Mutating a minibinder against ribosomal silencing factor RsfS

The target is RsfS: MAEAVSPQKPSPDPSRPRLNLDDSHQLALLAAEACDDRKAGDIVLLRVEEISSIADWFVIATGFSDVQVRAIARSVEDKIEDESGGRLPLRKEGQKEGRWILLDYGEVIVHALTPDERSYYDLESFWGHGEKEVYLGSEQDSPA

The starting binder is: SREAFRRVKELLAAGRLEEAIDIAVRAFLEDPDAPLPLSFALKVVPERGAREGIRAVERLIERVRASGVPLSEEQEEKLRSLEELLERMKRRAQ

The predicted pose of the binder on its target:
Amino acid sequence: MAEAVSPQKPSPDPSRPRLNLDDSHQLALLAAEACDDRKAGDIVLLRVEEISSIADWFVIATGFSDVQVRAIARSVEDKIEDESGGRLPLRKEGQKEGRWILLDYGEVIVHALTPDERSYYDLESFWGHGEKEVYLGSEQDSPA
Amino acid sequence: SREAFRRVKELLAAGRLEEAIDIAVRAFLEDPDAPLPLSFALKVVPERGAREGIRAVERLIERVRASGVPLSEEQEEKLRSLEELLERMKRRAQ
């Protein structure tokens, strides 16, 4: 069963919660927001902690061209660096071809893929064992 | 190749871990551009659980290194990346 989440807008208002990026879920949500900033499709957060000793969360997003996949990945890198005071991914893979770019932040791994690569690798097979959150961007408030 | 990854996925689902590793090793040695080592790790752990996944990744790395096949710089970097991931998996499993 998928749970829908919406971005929490950061604010200097002290009544609003600040992001705690030591919290892997909040880091994953920030990454998802960055994907949405570049209009990524089908943004999901998979809780993999119970199933996997690799990370706590995967963030998976679709870019519809290699250009958009690279733009999504860059947006994630920039936003996390800006919001965390300089945090960089521990590893990056796939930049050269731009069909599947992986950003490894330790407890969160971000995957930006083209539709063909997303279908081919089927990382969402974790769905049967872990929690899945569907990220609904700010556009959910717009009339469609 | 894409066929190799599909075969690995099928073998993992069928519980045929050693055969899956054999195919993954062969594919990695033949096609350095495929992201197979990381994608193997990302698939074997959820299919087999953390402890079995760690052992599978260890065996893959061991077989690649024992193959005697000279690795390109890209293959060496991918293998080092997988070794670092393996260490994380071990720490988190404790």

Every structure and every effect on binding here is a computer prediction, not a measurement.

1. Q: What does S1E do at the binder's N-terminus? A: Computed binding stays about level. Neither serine nor glutamate holds a steady contact with the target, and the working design keeps S1.

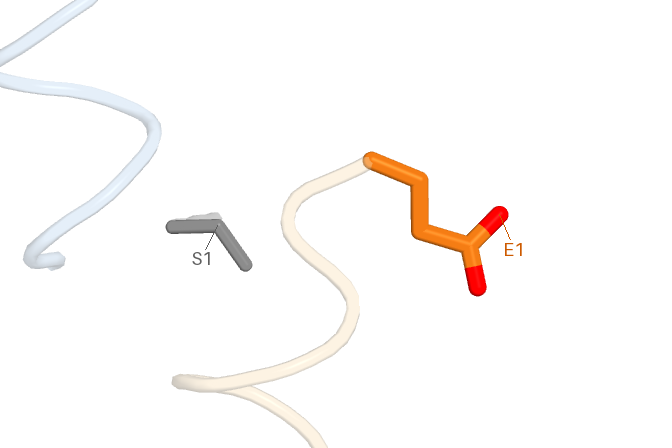
S1E, with no target residue near enough to draw; close-ups show the old side chain gray, the new one orange and target residues blue. The close-ups each come from a single predicted structure, whose polar contacts are dashed; only those that persist from model to model count as bonds in the text.

2. Q: Can leucine stand in for methionine in binder helix 5, as M89L? A: Predicted affinity decreases. M89 rests against target S53 and I54, and its flexible chain may fit that loop better than a branched one, though the mutant cannot be placed reliably enough to tell. M89 stays.

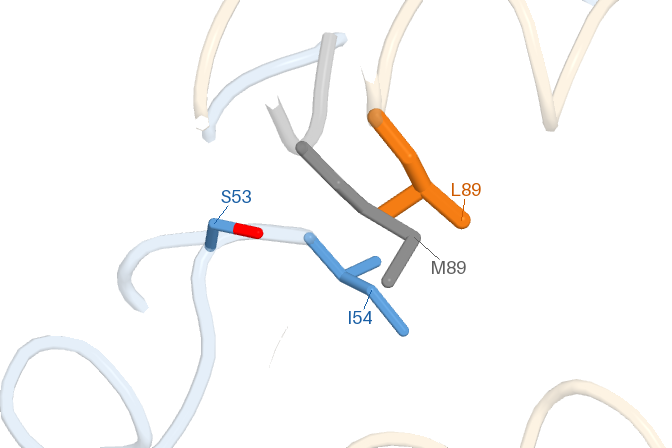
M89L beside target S53 and I54.

3. Q: What about K43V, in helix 3? A: Computed binding goes up, and V43 enters the working design. Lysine only grazes target Y121, whereas valine sits against target F126. That nonpolar contact may help, as may new hydrogen bonds from binder K78 and S81 to target K92 and R91.

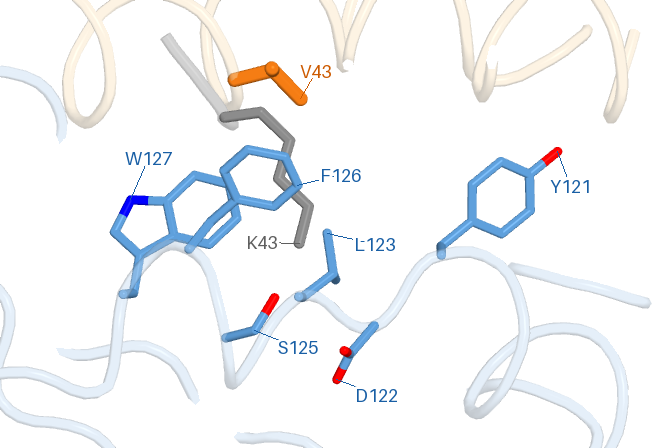
K43V near target Y121, F126 and W127.

4. Q: One turn along the helix, how does P46R fare? A: Predicted affinity increases sharply, and R46 is adopted. Arginine keeps proline's contacts with target F126 and W127 and adds a hydrogen bond to the backbone of target Y121. A long chain with a polar tip seems well suited to covering the rings while reaching a partner beyond them.

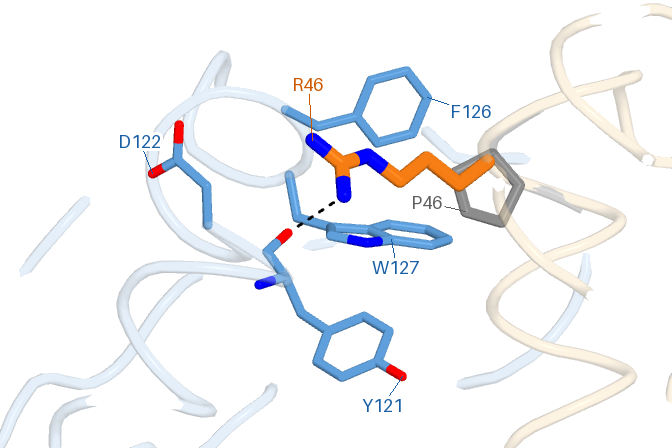
P46R with target Y121, F126 and W127.

5. Q: What follows from P35T, in the loop before helix 3? A: It ranks far lower, so P35 remains. Proline lightly brushes target E93 and G94, while threonine lies against target E93 and L102. These contacts do not explain the loss; perhaps proline's rigidity holds the loop in shape.

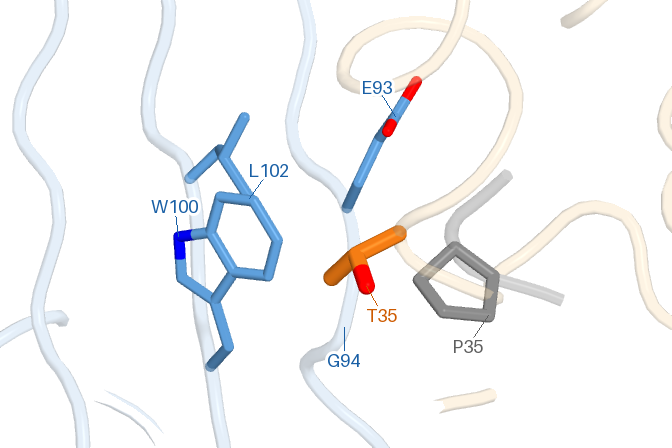
P35T near target E93, G94 and L102.

6. Q: How does an aromatic ring do in helix 5, with R92Y? A: It is computed to be strongly unfavorable and is dropped. Both side chains lie along target S53, I54 and A55, but arginine's salt bridge to target D56 becomes a hydrogen bond, and binder V45 loses target I54. The missing charge is a likely cause.

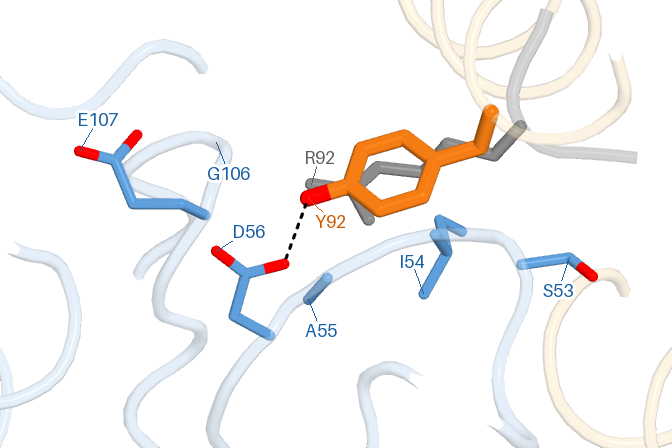
R92Y beside target S53, I54, A55 and D56.

7. Q: And glutamine at the same position, R92Q? A: Computed binding goes down steeply. Of arginine's target partners, glutamine retains only S53. Both neutral replacements give up the salt bridge to target D56, which supports a need for positive charge here. R92 stays.

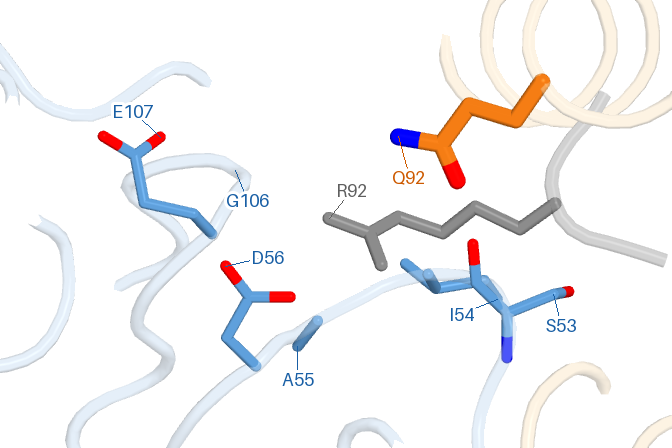
R92Q beside target S53 and D56.

8. Q: What happens when P37I and L38N in helix 3 join E84F in helix 5? A: The set is predicted to impair binding and is not kept. I37 finds no lasting partner. N38 still touches target E93, but loses leucine's backbone hydrogen bond to it and the packing against target L102 and I109. F84 reaches target L90, while binder S81 loses its hydrogen bond to target R91. Lost hydrophobic contact at position 38 is plausible as a cause, but no mutation is isolated.

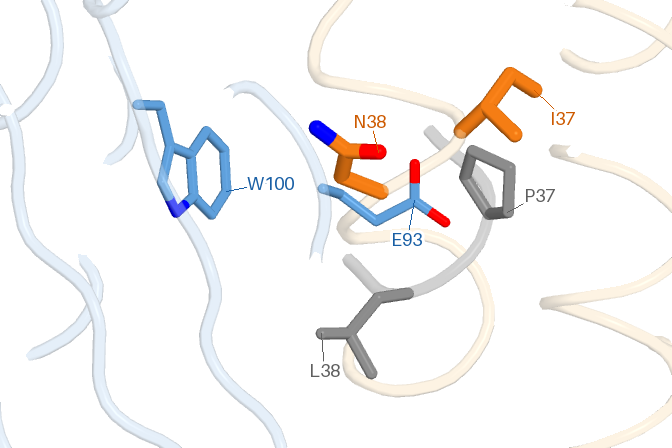
L38N and P37I near target E93 and W100.

9. Q: What is the effect of the loop mutation D33T? A: Predicted affinity decreases greatly, and D33 is retained. Aspartate lies against target K96; threonine instead makes a backbone-to-backbone hydrogen bond with target G94, and binder L38 loses its bond to target E93. A negative charge beside that lysine may be what matters.

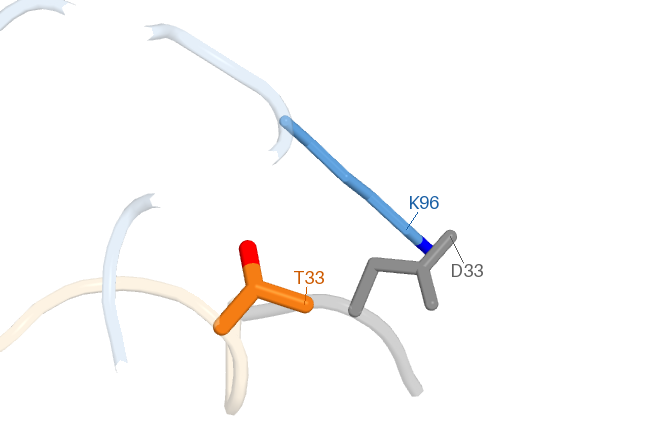
D33T next to target K96.

10. Q: Does adding a hydroxyl in helix 1, with F5Y, make a difference? A: The mutant ranks higher and becomes the working design. Both rings contact target W100 and Y121, so local contacts leave the gain unexplained. Farther away, binder R92 picks up a hydrogen bond to the backbone of target S53.

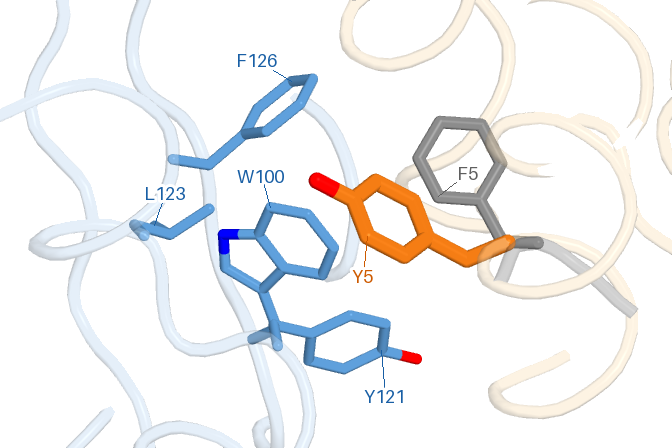
F5Y with target W100 and Y121.

11. Q: How do Y5H, P35R and L36D do together? A: Computed binding goes far down, and all three are discarded. In the working design, Y5 meets target W100 and Y121, P35 meets target W100 and L102, and L36 skims target E93. Polar replacements may suit this largely hydrophobic surface poorly, but the mutant's placement is uncertain and the blame cannot be divided.

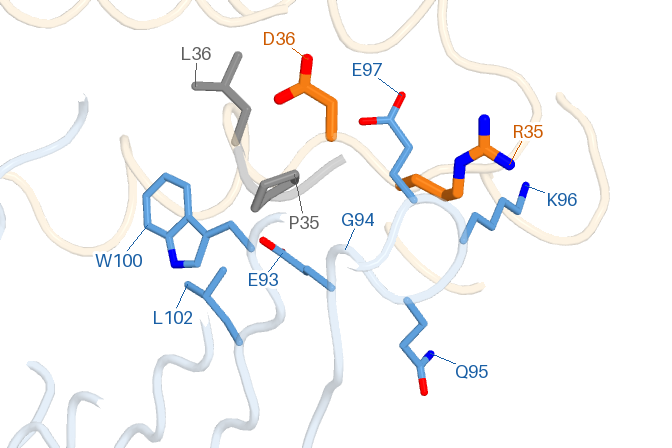
P35R and L36D, overlaid on the earlier pose, near target E93, W100 and L102.

12. Q: What comes of combining D33R, L42I and R88D? A: The combination ranks lower and is set aside. R33 still touches target K96 but lacks the hydrogen bonds that D33 now makes to the target backbone from G94 to K96. I42 keeps target I54 and F58, trading I109 and W127 for F126. D88 forms a salt bridge with target R91 in place of arginine's with target D104. Any of these changes could contribute.

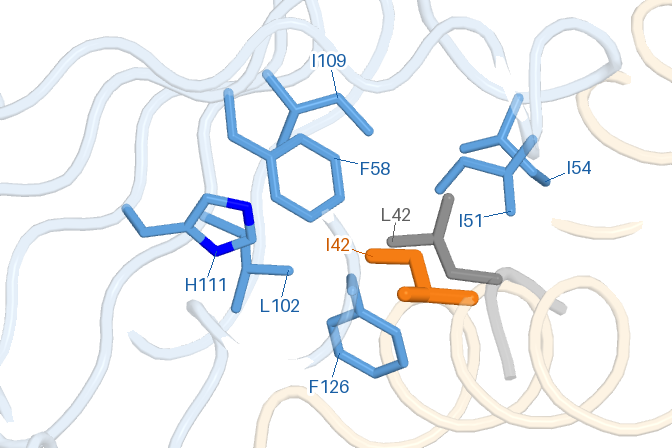
L42I among target I54, F58, I109 and F126.

13. Q: Back in helix 3, what does V43R do? A: It is computed to be unfavorable, so V43 stays for this round. Arginine keeps target F126 and adds W127, but binder K9 loses target F126, and binder L38 loses its bond to target E93 and its contact with D104. Those losses may outweigh the local gain.

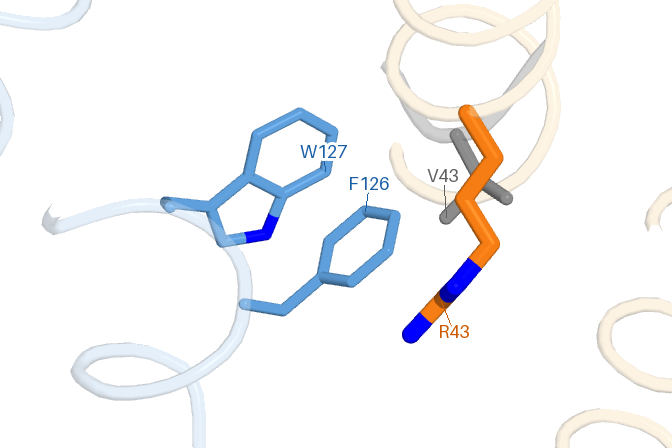
V43R against target F126 and W127.

14. Q: What if R88Q removes a charge from helix 5? A: Predicted affinity is essentially unchanged, and the mutation is not taken up. Arginine bonds to the backbone of target I54 and pairs with target D104, but sits near the positive target R91. Glutamine instead hydrogen-bonds to R91, so relief from repulsion may offset the lost bonds.

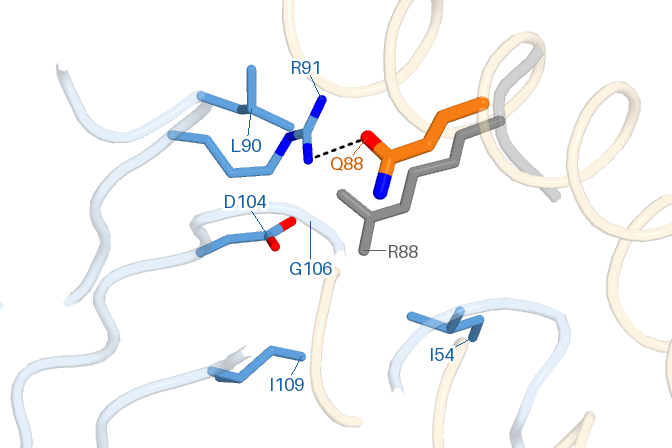
R88Q near target I54, R91 and D104.

15. Q: Does the extra methyl group of S39T matter in helix 3? A: It ranks about the same. Serine and threonine both lean on target W100, and small gains and losses elsewhere appear to cancel. S39 remains.

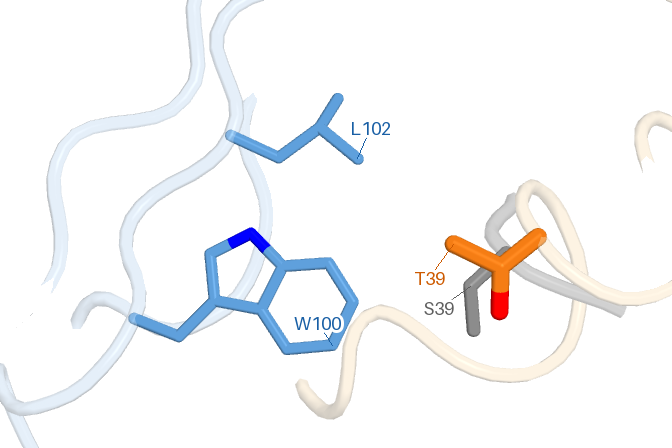
S39T beside target W100 and L102.

16. Q: How does a larger hydrophobic residue fare, with L42F? A: Computed binding hardly moves, and L42 is left in place. Phenylalanine adds target I51 and L102 to leucine's partners, I54, F58, I109 and W127. However, binder Y5, P35 and L38 each lose an interaction, suggesting that fitting the ring costs something elsewhere.

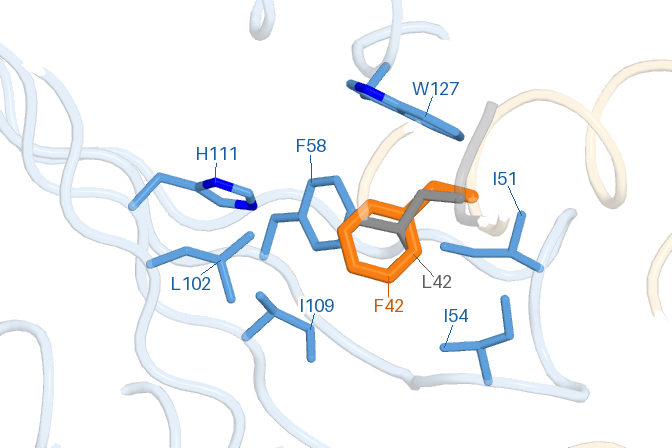
L42F among target I51, I54, F58, L102, I109 and W127.

17. Q: What results from D33S, L42N and E47R together? A: They are predicted to impair binding severely, and none is kept. Beforehand, D33 bonds to the target's G94 to K96 loop, L42 occupies the hydrophobic patch around target F58, and E47 touches target F126. No dependable complex emerges for the mutant. A polar asparagine in that patch is a reasonable suspect, but it is not tested alone.

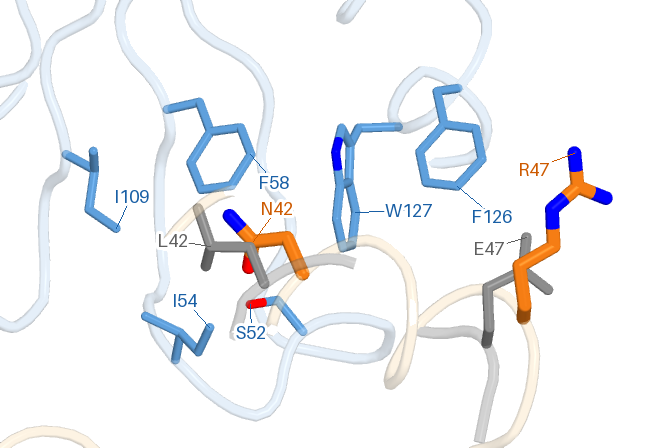
L42N and E47R near target I54, F58, F126 and W127.

18. Q: And L42M with V43R and R88Q? A: Predicted affinity increases, and all three enter the working design. M42 keeps target I54, F58 and W127 and exchanges I109 for I51. R43 lies on target F126, Q88 hydrogen-bonds to target R91 and the I54 backbone, and binder D31 gains a salt bridge to target K96. Alone, V43R ranks lower and R88Q level, so the gain may come from methionine's flexible fit or from the mutations acting together.

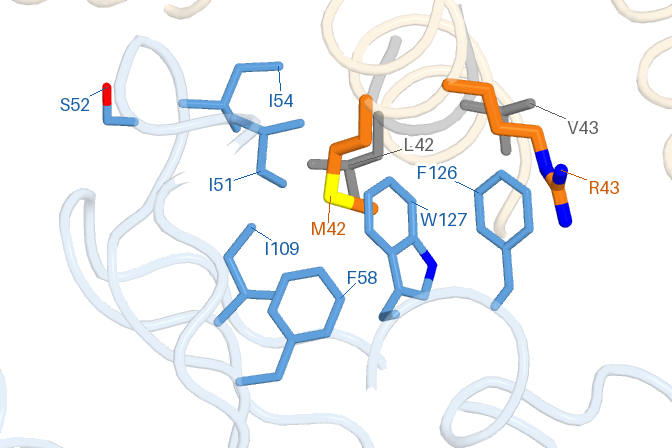
L42M and V43R with target I51, I54, F58, F126 and W127.

The best design overall comes from round 18 and ranks far higher than the start, with a confidently predicted interface. Its net mutations are F5Y, L42M, K43R, P46R and R88Q.

Its sequence is: SREAYRRVKELLAAGRLEEAIDIAVRAFLEDPDAPLPLSFAMRVVRERGAREGIRAVERLIERVRASGVPLSEEQEEKLRSLEELLEQMKRRAQ

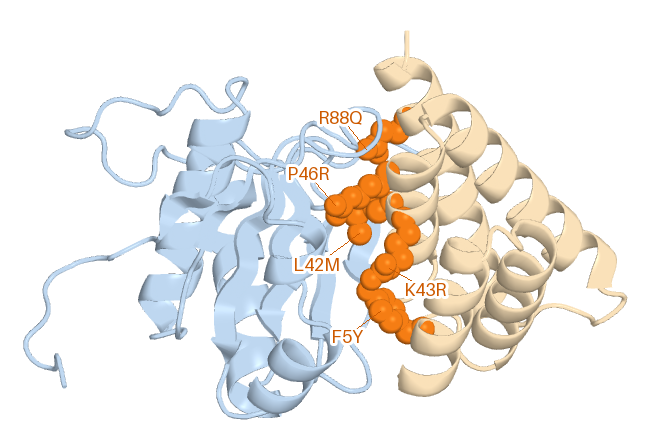
The whole final complex, with the target pale blue, the binder pale orange and side chains that differ from the start as orange spheres.

So what does RsfS want from a binder? The predictions favor a hydrophobic center on helix 3, with binder L38 against target L102 and I109, and a nonpolar residue at position 42 against target I54, F58 and W127. Leucine and phenylalanine rank alike there, and methionine features in the best combination. For the target's aromatic residues, they favor arginine at binder position 46, over F126 and W127, and tyrosine at position 5, by W100 and Y121.

Around this center, the predictions favor complementary charges: binder R92 at target D56, and binder D33 by target K96. Position 88 accepts a neutral glutamine, while position 43 depends on context, with valine ranking above arginine unless positions 42 and 88 also change as in round 18. The models argue against neutralizing R92, putting threonine at 33 or 35, or using leucine at 89. Polar residues at 38 and 42 also look best avoided, though that evidence comes only from combined mutations.